# Designing a minibinder against a UspA domain

The starting design is an 83-residue minibinder, modelled with one strand and one helix against a UspA domain-containing protein from Alcaligenaceae.

Target sequence: MKRILIPVDGSQHAVHAVRAMLQARGYDPVERVELLTVQIPLQAGKIGRGLSQADIDAYHQEEGQAALREASALLTEAGVPFGQRVETGATAETIARVAAEIDADEIFMGTRGLGSASALFMGSVATKVLHLTALPVTLVK

Starting design: MEMTIDEVFEKFMEVIEKFPDKPVYVEVKFPNGKRVRLFAVDSKPPKNGELPYLGTLKVNGVKVFVNAEEDEKIAEEVLEIFR

Predicted structure:
């Protein structure tokens, strides 16, 4: 039985990574999934005056919950035990850190869709994760 | 040629580009035990770890396993990308 970390960003590419994992579990049993979304920090000076740190934190939580919503629905529908995590920080580094924290057995991630500028960002996040972790990584298209 | 993690990722992207609508499974095992897999277009891993991988390749200690379901020609073409 495996514990799997799946980073998601609300895109259909991330949702596809969840579907691929669900199809593969018939061949490779899954104990639990941790869904992770990593939010890029807002900078208060760039957004405008009047935002507190509490406002920024609430924004990241709201965006994170939205990013988790469809993937969570798929896991619920499939009857797979899962947890959810919203983090703020550098995407690849946070993925590797959380994988270690939850004692994950492997990572499933899309080849695209892990950032706001997905076409420019896709390859660097995935390759950074591959370099930062010793865990098996499955890339889904 | 030496296969690094970066090269493996680039080769996975070549597979996706060349066969955008075909089910292709690739697994790469490095000598240090690290594994990286590509699941393209609803492909599936081999059942219970048994073959049929339609093709395998070893380059400087890096092992590459390919399955393209029932399409042996695609599996051979994918292996050539890694050769």
């Amino acid at each position: 039985m495996k514990r799997i970390l799946i980073p998601v960003d609300g895109s259909q590419h991330a949702v596809h990574a969840v579907r691929a994992m669900l199809q593969a579990r018939g061949y490779d049993p899954v104990e639990r999934v941790e869904l992770l979304t990593v939010q890029i920090p807002l900078q208060a000076g760039k957004i405008g005056r009047g935002l507190s740190q509490a406002d920024i934190d609430a924004y990241h939580q709201e965006e994170g919950q939205a990013a988790l919503r469809e993937a969570s629905a798929l896991l619920t529908e499939a009857g797979v035990p899962f947890g959810q995590r919203v983090e703020t920080g550098a995407t690849a580094e946070t993925i590797a850190r959380v994988a270690a924290e939850i004692d994950a057995d492997e990572i499933f991630m899309g080849t695209r869709g892990l950032g706001s500028a997905s076409a420019l960002f896709m390859g660097s996040v995935a390759t950074k994760v591959l370099h930062l972790t010793a865990l098996p990584v499955t890339l889904v298209k | 040629m030496e296969m690094t993690i970066d090269e493996v990722f680039e080769k996975f992207m070549e597979v996706i580009e060349k066969f955008p609508d075909k089910p292709v499974y690739v697994e790469v095992k490095f000598p240090n035990g690290k594994r990286v897999r590509l699941f393209a277009v609803d492909s599936k891993p081999p059942k219970n770890g048994e073959l049929p991988y339609l093709g395998t390749l070893k380059v400087n200690g890096v092992k590459v396993f390919v399955n393209a379901e029932e399409d042996e020609k695609i599996a051979e073409e994918v292996l050539e990308i890694f050769r």

The binder's second strand pairs with the target's last strand through backbone hydrogen bonds, running from binder R35, R37, F39 and V41 to target V137, L139 and K141. Alongside, the binder's first helix sets I5, F9 and F12 against a patch that includes target L130, H131 and L139. A binder loop carrying K44, P45 and K47 rests on target Y27.

Every structure here, and every gain, loss or tie, comes from computation rather than measurement. Each trial makes substitutions in the working design, the best so far, and is compared with it. Substitutions are always in the binder, and target residues are marked as such.

1. What does L38->Y + F39->L do to the pairing strand? Result: Predicted affinity falls. Y38 reaches target K141, whereas L38 only grazed target L139. L39 keeps its packing on target T138 but gives up the phenylalanine's contacts with target A24, F108 and V140. Binder P20 gains a hydrogen bond to target K141, but the backbone bonds from positions 39 and 41 to that residue disappear. Frayed strand pairing may be the cost, though this trial cannot assign it to either substitution.

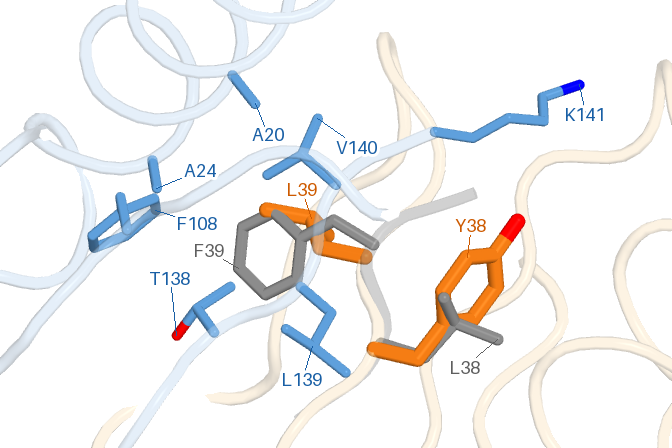
L38->Y + F39->L near target A24, F108, T138 and K141, with old side chains in gray, new ones in orange and target residues in blue. Each close-up shows one of several predicted models, with close polar atoms joined by dashes; a bond that most other predictions lack is treated as absent in the text.

2. How does R37->K, in the middle of that strand, fare? Result: The design is predicted to bind worse. Lysine keeps the backbone pairing and the salt bridge to target E106, but loses the hydrogen bond to target T138 and sits near the like charge of target K2. Some packing by binder F39 and K44 also goes. Positive charge alone apparently does not replace what arginine supplies.

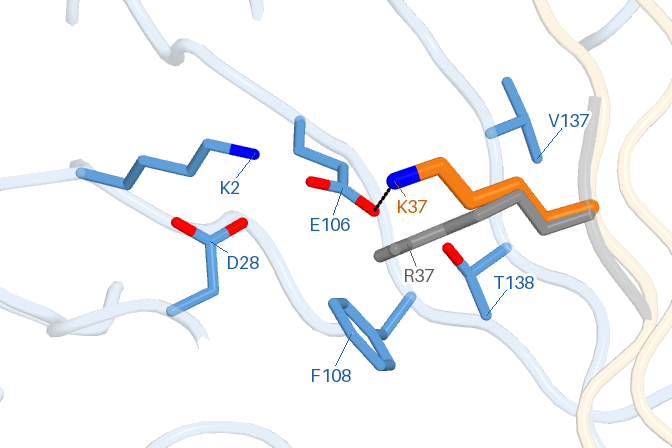
R37->K with target K2, E106 and T138.

3. What happens with F39->L alone? Result: Predicted binding is improved, and L39 enters the working design. Leucine packs on target T138 and preserves the backbone bonds to target L139 and K141. It touches less of the target than phenylalanine did, so the contacts do not explain the gain. The comparison does point to L38->Y as the liability in trial 1.

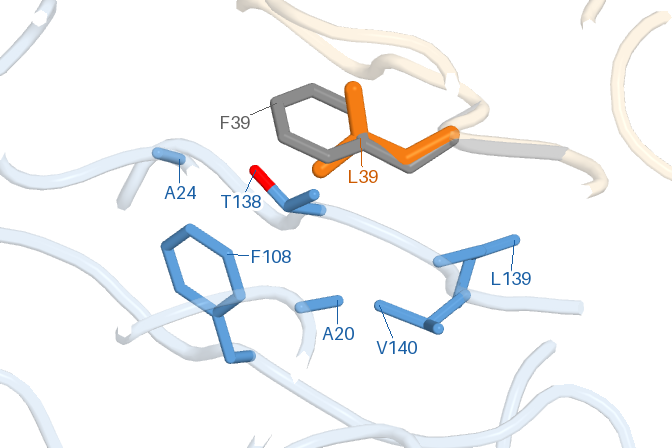
F39->L among target A24, F108, T138 and V140.

4. What is the effect of A40->E, near the end of the strand? Result: Predicted affinity falls sharply. Alanine hardly meets target K141, while glutamate packs against it and forms a salt bridge. However, binder V41 loses its backbone hydrogen bond to the same lysine. The new charge pair may come at the expense of strand geometry.

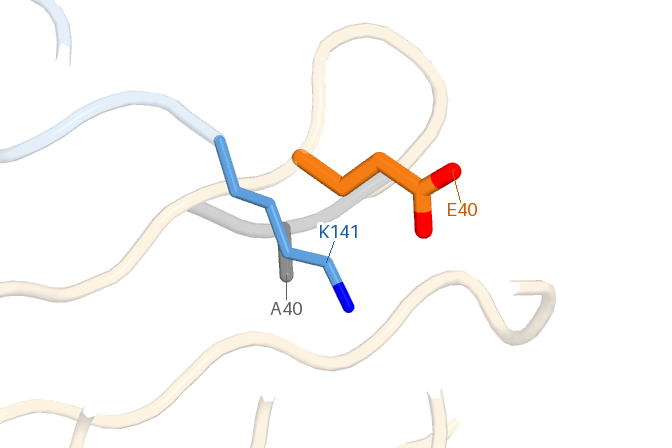
A40->E beside target K141.

5. How does the helix respond to D6->H? Result: The modelled interface deteriorates. Aspartate packs on target H131 and hydrogen bonds to it, whereas histidine finds no lasting contact with the target. A short, negatively charged hydrogen-bond acceptor seems the better partner for that target histidine.

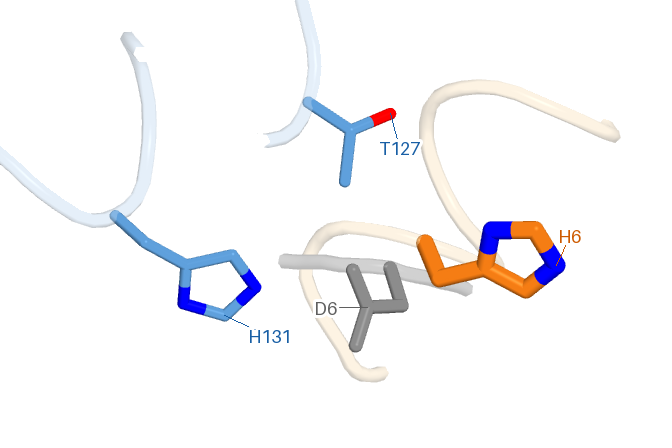
D6->H near target T127 and H131.

6. What comes of F9->L + V36->I + R37->H, spanning helix and strand? Result: Predicted binding is essentially unchanged, so the working design stays. L9 holds target T127 and L130 and adds M122, but lets go of target G123, A126 and L139. I36 packs on target L130 as valine did. H37 gives up salt bridges to target D28 and E106 while retaining the backbone pairing and the hydrogen bond to target T138. The tie could conceal opposing effects.

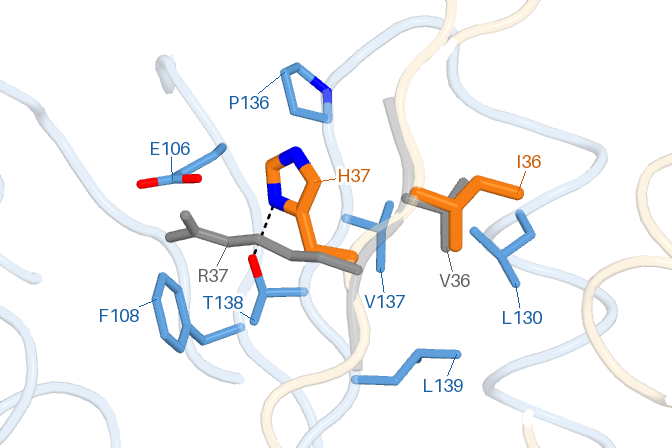
The V36->I and R37->H substitutions with target E106, L130 and T138.

7. What does V41->N + K44->V do in the loop after the strand? Result: The pair is predicted to boost binding, and both substitutions are carried forward. N41 keeps the backbone bond to target K141 and adds a further hydrogen bond to it. V44 packs on target Q23 as well as Y27, which lysine already touched. Binder P20 and D42 also gain backbone hydrogen bonds to target K141 and Q23, respectively. Better anchoring around the strand's end is a plausible cause, but neither substitution is tested alone.

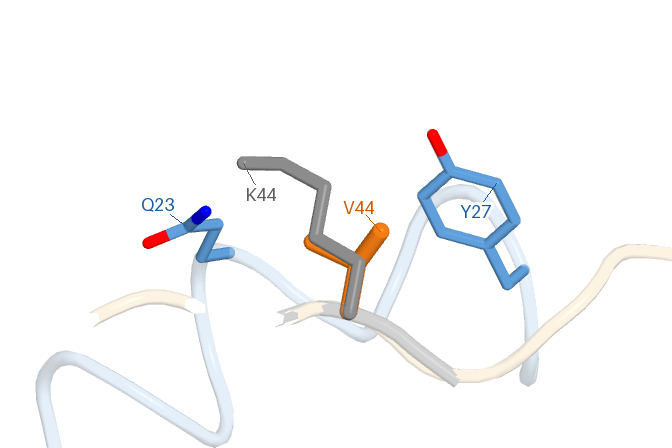
K44->V against target Q23 and Y27.

8. Does L38->I make a difference? Result: Predicted affinity holds about level, and leucine is retained. Both side chains pack on target L139, suggesting that this spot accepts a medium-sized aliphatic residue with either branching pattern.

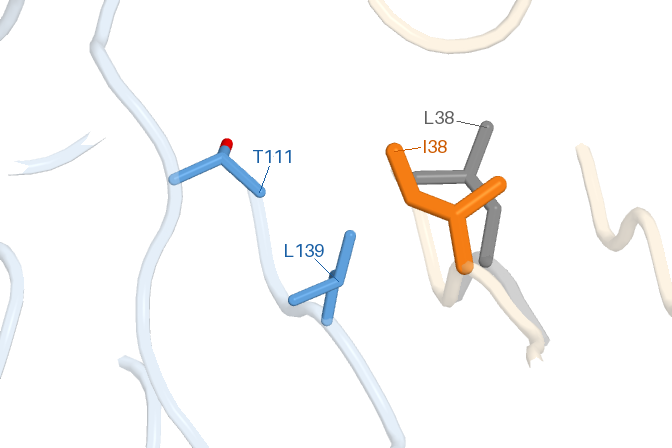
L38->I near target T111 and L139.

9. What follows from F12->W in the helix? Result: Predicted binding is reduced. Phenylalanine packs on target L139, while tryptophan only brushes target T111 and K141. Neighboring binder M13 also loses its packing on target T111. The larger ring system probably fits poorly here.

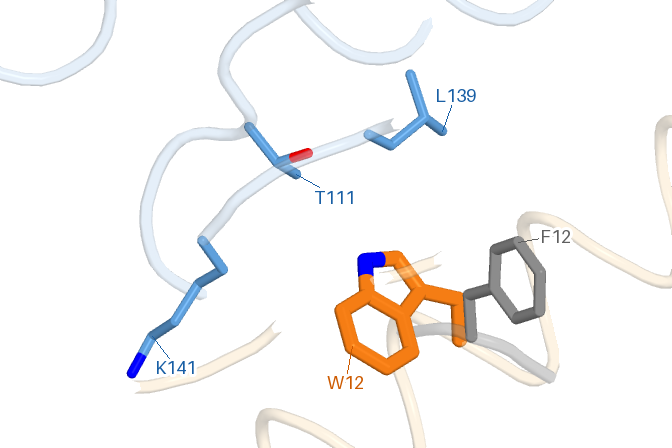
F12->W with target T111, L139 and K141.

10. How does the design take D6->S + P20->T + R35->H? Result: It is predicted to bind worse. S6 lacks the hydrogen bond to target H131, and T20 lacks proline's backbone bond to target K141. H35 keeps the pairing with target V137, packs on target P136 and removes a positive charge near target K2. The lost hydrogen bonds may outweigh that relief, which would fit trial 5, although the individual effects are unresolved.

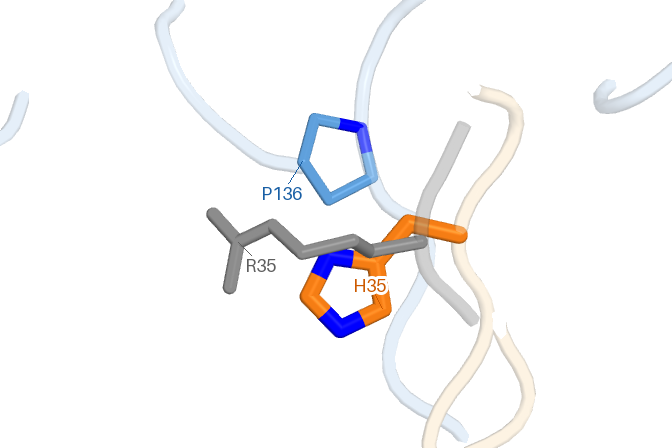
The R35->H substitution beside target P136.

11. What about F12->I? Result: The modelled interface is neither clearly better nor worse, and F12 stays for this round. Isoleucine packs on target L139 just as phenylalanine does, so this contact does not appear to require an aromatic ring.

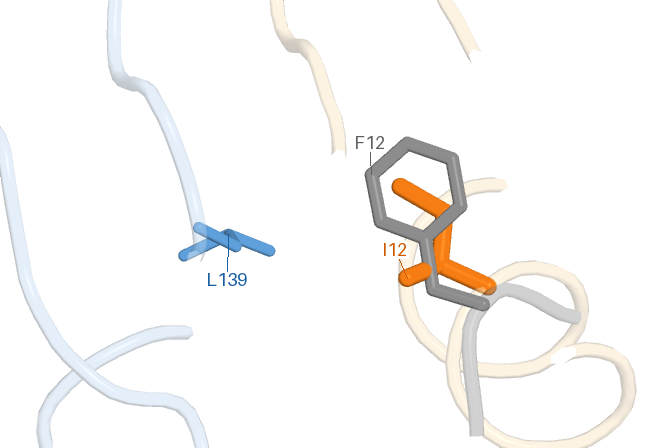
F12->I against target L139.

12. What does L39->R do on the strand? Result: It is predicted to diminish binding. Arginine maintains the strand pairing and the packing on target T138, and reaches target A20 with both packing and a hydrogen bond to its backbone. Meanwhile, binder R37 loses its hydrogen bond to target T138 and its salt bridge to target D28. A long cation may suit this largely nonpolar site poorly and unsettle the nearby arginine.

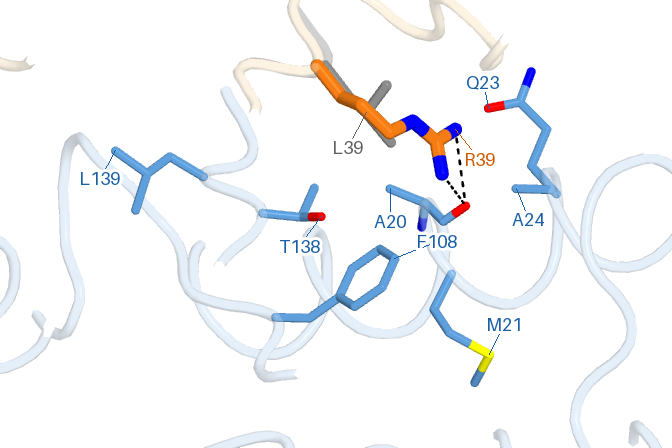
L39->R with target A20, A24, F108 and T138.

13. How does F12->Y + V36->I + R37->H turn out? Result: Predicted affinity rises, and all three substitutions join the working design. Y12 makes only slight contact with target L139, and I36 stays on target L130. H37 again keeps the backbone pairing and the hydrogen bond to target T138, without the salt bridges. Binder R35 is no longer close to the like charge of target K2, but binder L38 loses its packing on target L139. These contacts offer no clear explanation for the gain. Trial 6 shares the two strand substitutions, but its different background and F9->L prevent crediting any one change.

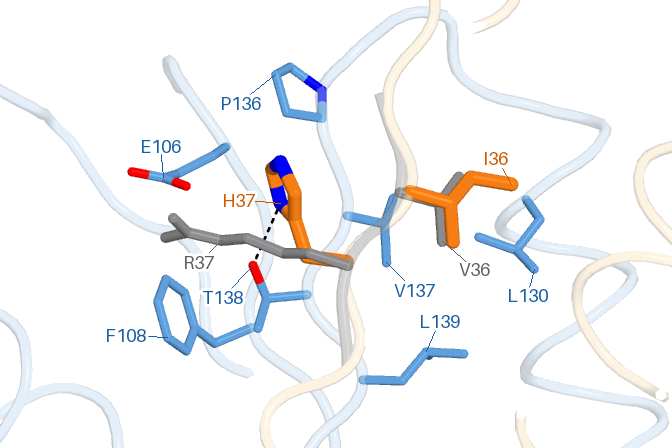
The V36->I and R37->H substitutions among target L130, V137, T138 and L139.

14. What is the consequence of Y12->R? Result: The modelled interface deteriorates severely. Arginine packs on target T111 and L139, making more contact than tyrosine. Yet binder F9 loses its packing on target T127 and L130, and binder M13 comes off target T111. A charged group beside this hydrophobic patch probably disturbs how the helix sits.

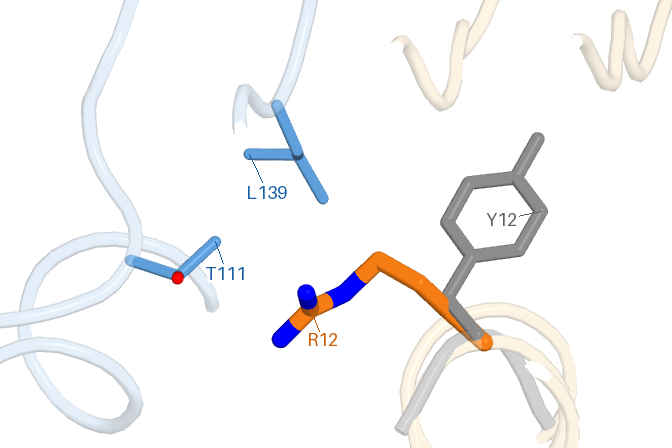
Y12->R near target T111 and L139.

15. Where does F9->M + A40->S + D42->Y lead? Result: Predicted binding is reduced. M9 retains target L130 and L139 but not G123, A126 or T127. S40, like alanine, scarcely reaches target K141. Y42 trades a backbone bond with target Q23 for a hydrogen bond to target H16 and packing on target H16, R19 and A20. The smaller footprint at position 9 is a possible cause, though the other substitutions may contribute.

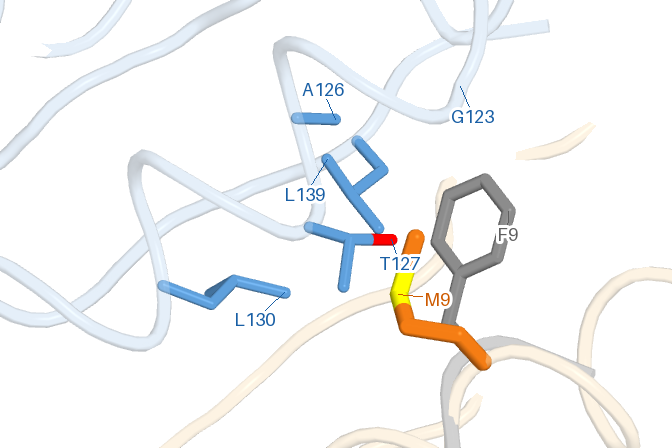
The F9->M substitution with target G123, A126, T127, L130 and L139.

16. How does the strand handle I36->E + H37->R + L39->E? Result: The design is predicted to bind far worse, and no reliable bound arrangement emerges, so its contacts cannot be described. Previously, I36 packed on target L130, while H37 and L39 paired with the target strand and packed on target T138. Since earlier working designs contain R37, suspicion falls on the glutamates, which put negative charges where hydrophobic side chains met the target.

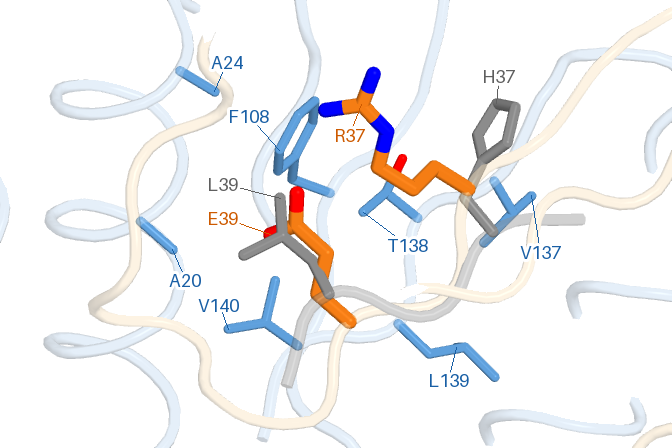
H37->R and L39->E near target F108, V137, T138 and L139, with the variant laid onto the earlier design's pose.

17. Does K47->Y matter in the loop? Result: Predicted binding is about the same, and lysine remains. Either residue packs on target Y27. Lysine's hydrocarbon stem may serve as well as an aromatic ring at this spot.

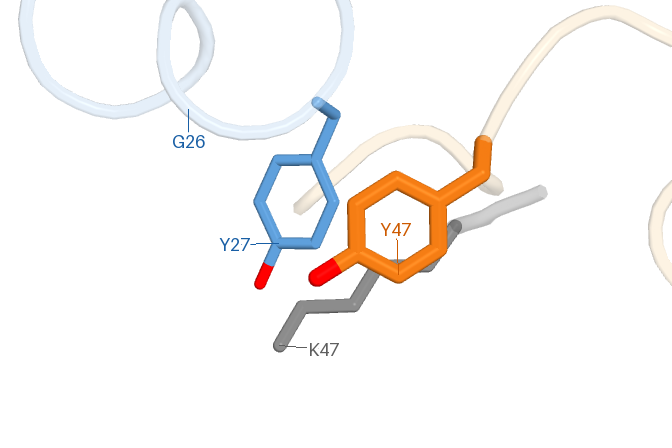
K47->Y beside target G26 and Y27.

18. What does K34->D + I36->L do at the start of the strand? Result: Predicted affinity falls. K34 hydrogen bonds to the backbone of target L130 and T133, which aspartate only skims. L36 extends its packing from target L130 to V137 and L139. The binder's helix contacts also shift, with I5 and D6 leaving target H131 for T127. Aspartate cannot donate hydrogen bonds to backbone carbonyls as lysine can, which may explain the decline, but the leucine could also be responsible.

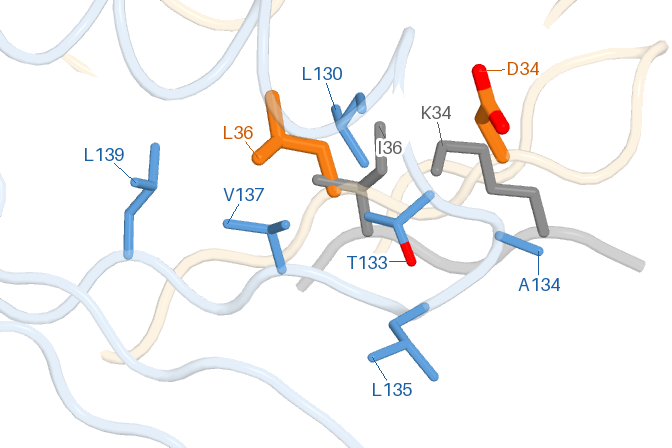
K34->D + I36->L with target L130, T133, V137 and L139.

The best design overall is the one from trial 13, carrying F12->Y + V36->I + R37->H + F39->L + V41->N + K44->V. It is predicted to bind far better than the starting design, and its interface is modelled with confidence.

Final design: MEMTIDEVFEKYMEVIEKFPDKPVYVEVKFPNGKRIHLLANDSVPPKNGELPYLGTLKVNGVKVFVNAEEDEKIAEEVLEIFR

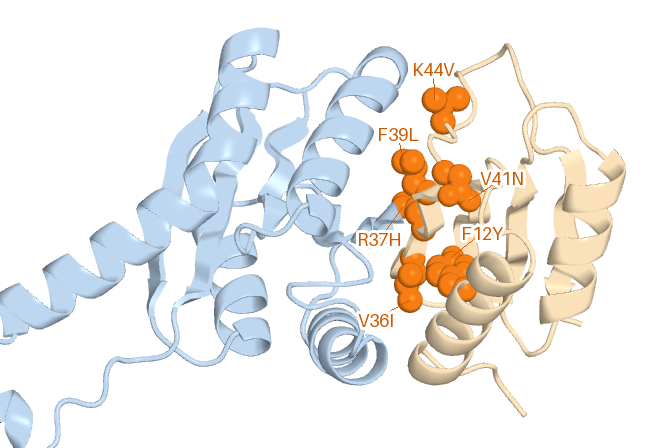
The whole final complex, with the target in pale blue, the binder in pale orange and side chains that differ from the start as orange spheres.

What does this target want from a binder? The predictions favor unbroken backbone pairing from binder positions 35, 37, 39 and 41 to target V137, L139 and K141. Along that strand, they favor valine or isoleucine at 36 against target L130, leucine or isoleucine at 38, and leucine at 39. Position 37 does best with a side chain that hydrogen bonds to target T138, as histidine and arginine do, and its salt bridges appear dispensable.

On the helix, the predictions support keeping D6 against target H131 and F9 across the patch around target L130. Position 12 accepts phenylalanine or isoleucine, and tyrosine in the final combination. Around the strand's ends, the best model uses K34 to reach the target backbone, N41 and P20 to hold target K141, and V44, P45 and K47 to cover target Y27.

The predictions argue against tryptophan or arginine at 12, lysine at 37, arginine at 39 and glutamate at 40, and probably against tyrosine at 38 and paired glutamates at 36 and 39. In these models, a new salt bridge or extra packing tends not to pay when the strand pairing or the helix contacts are disturbed along with it.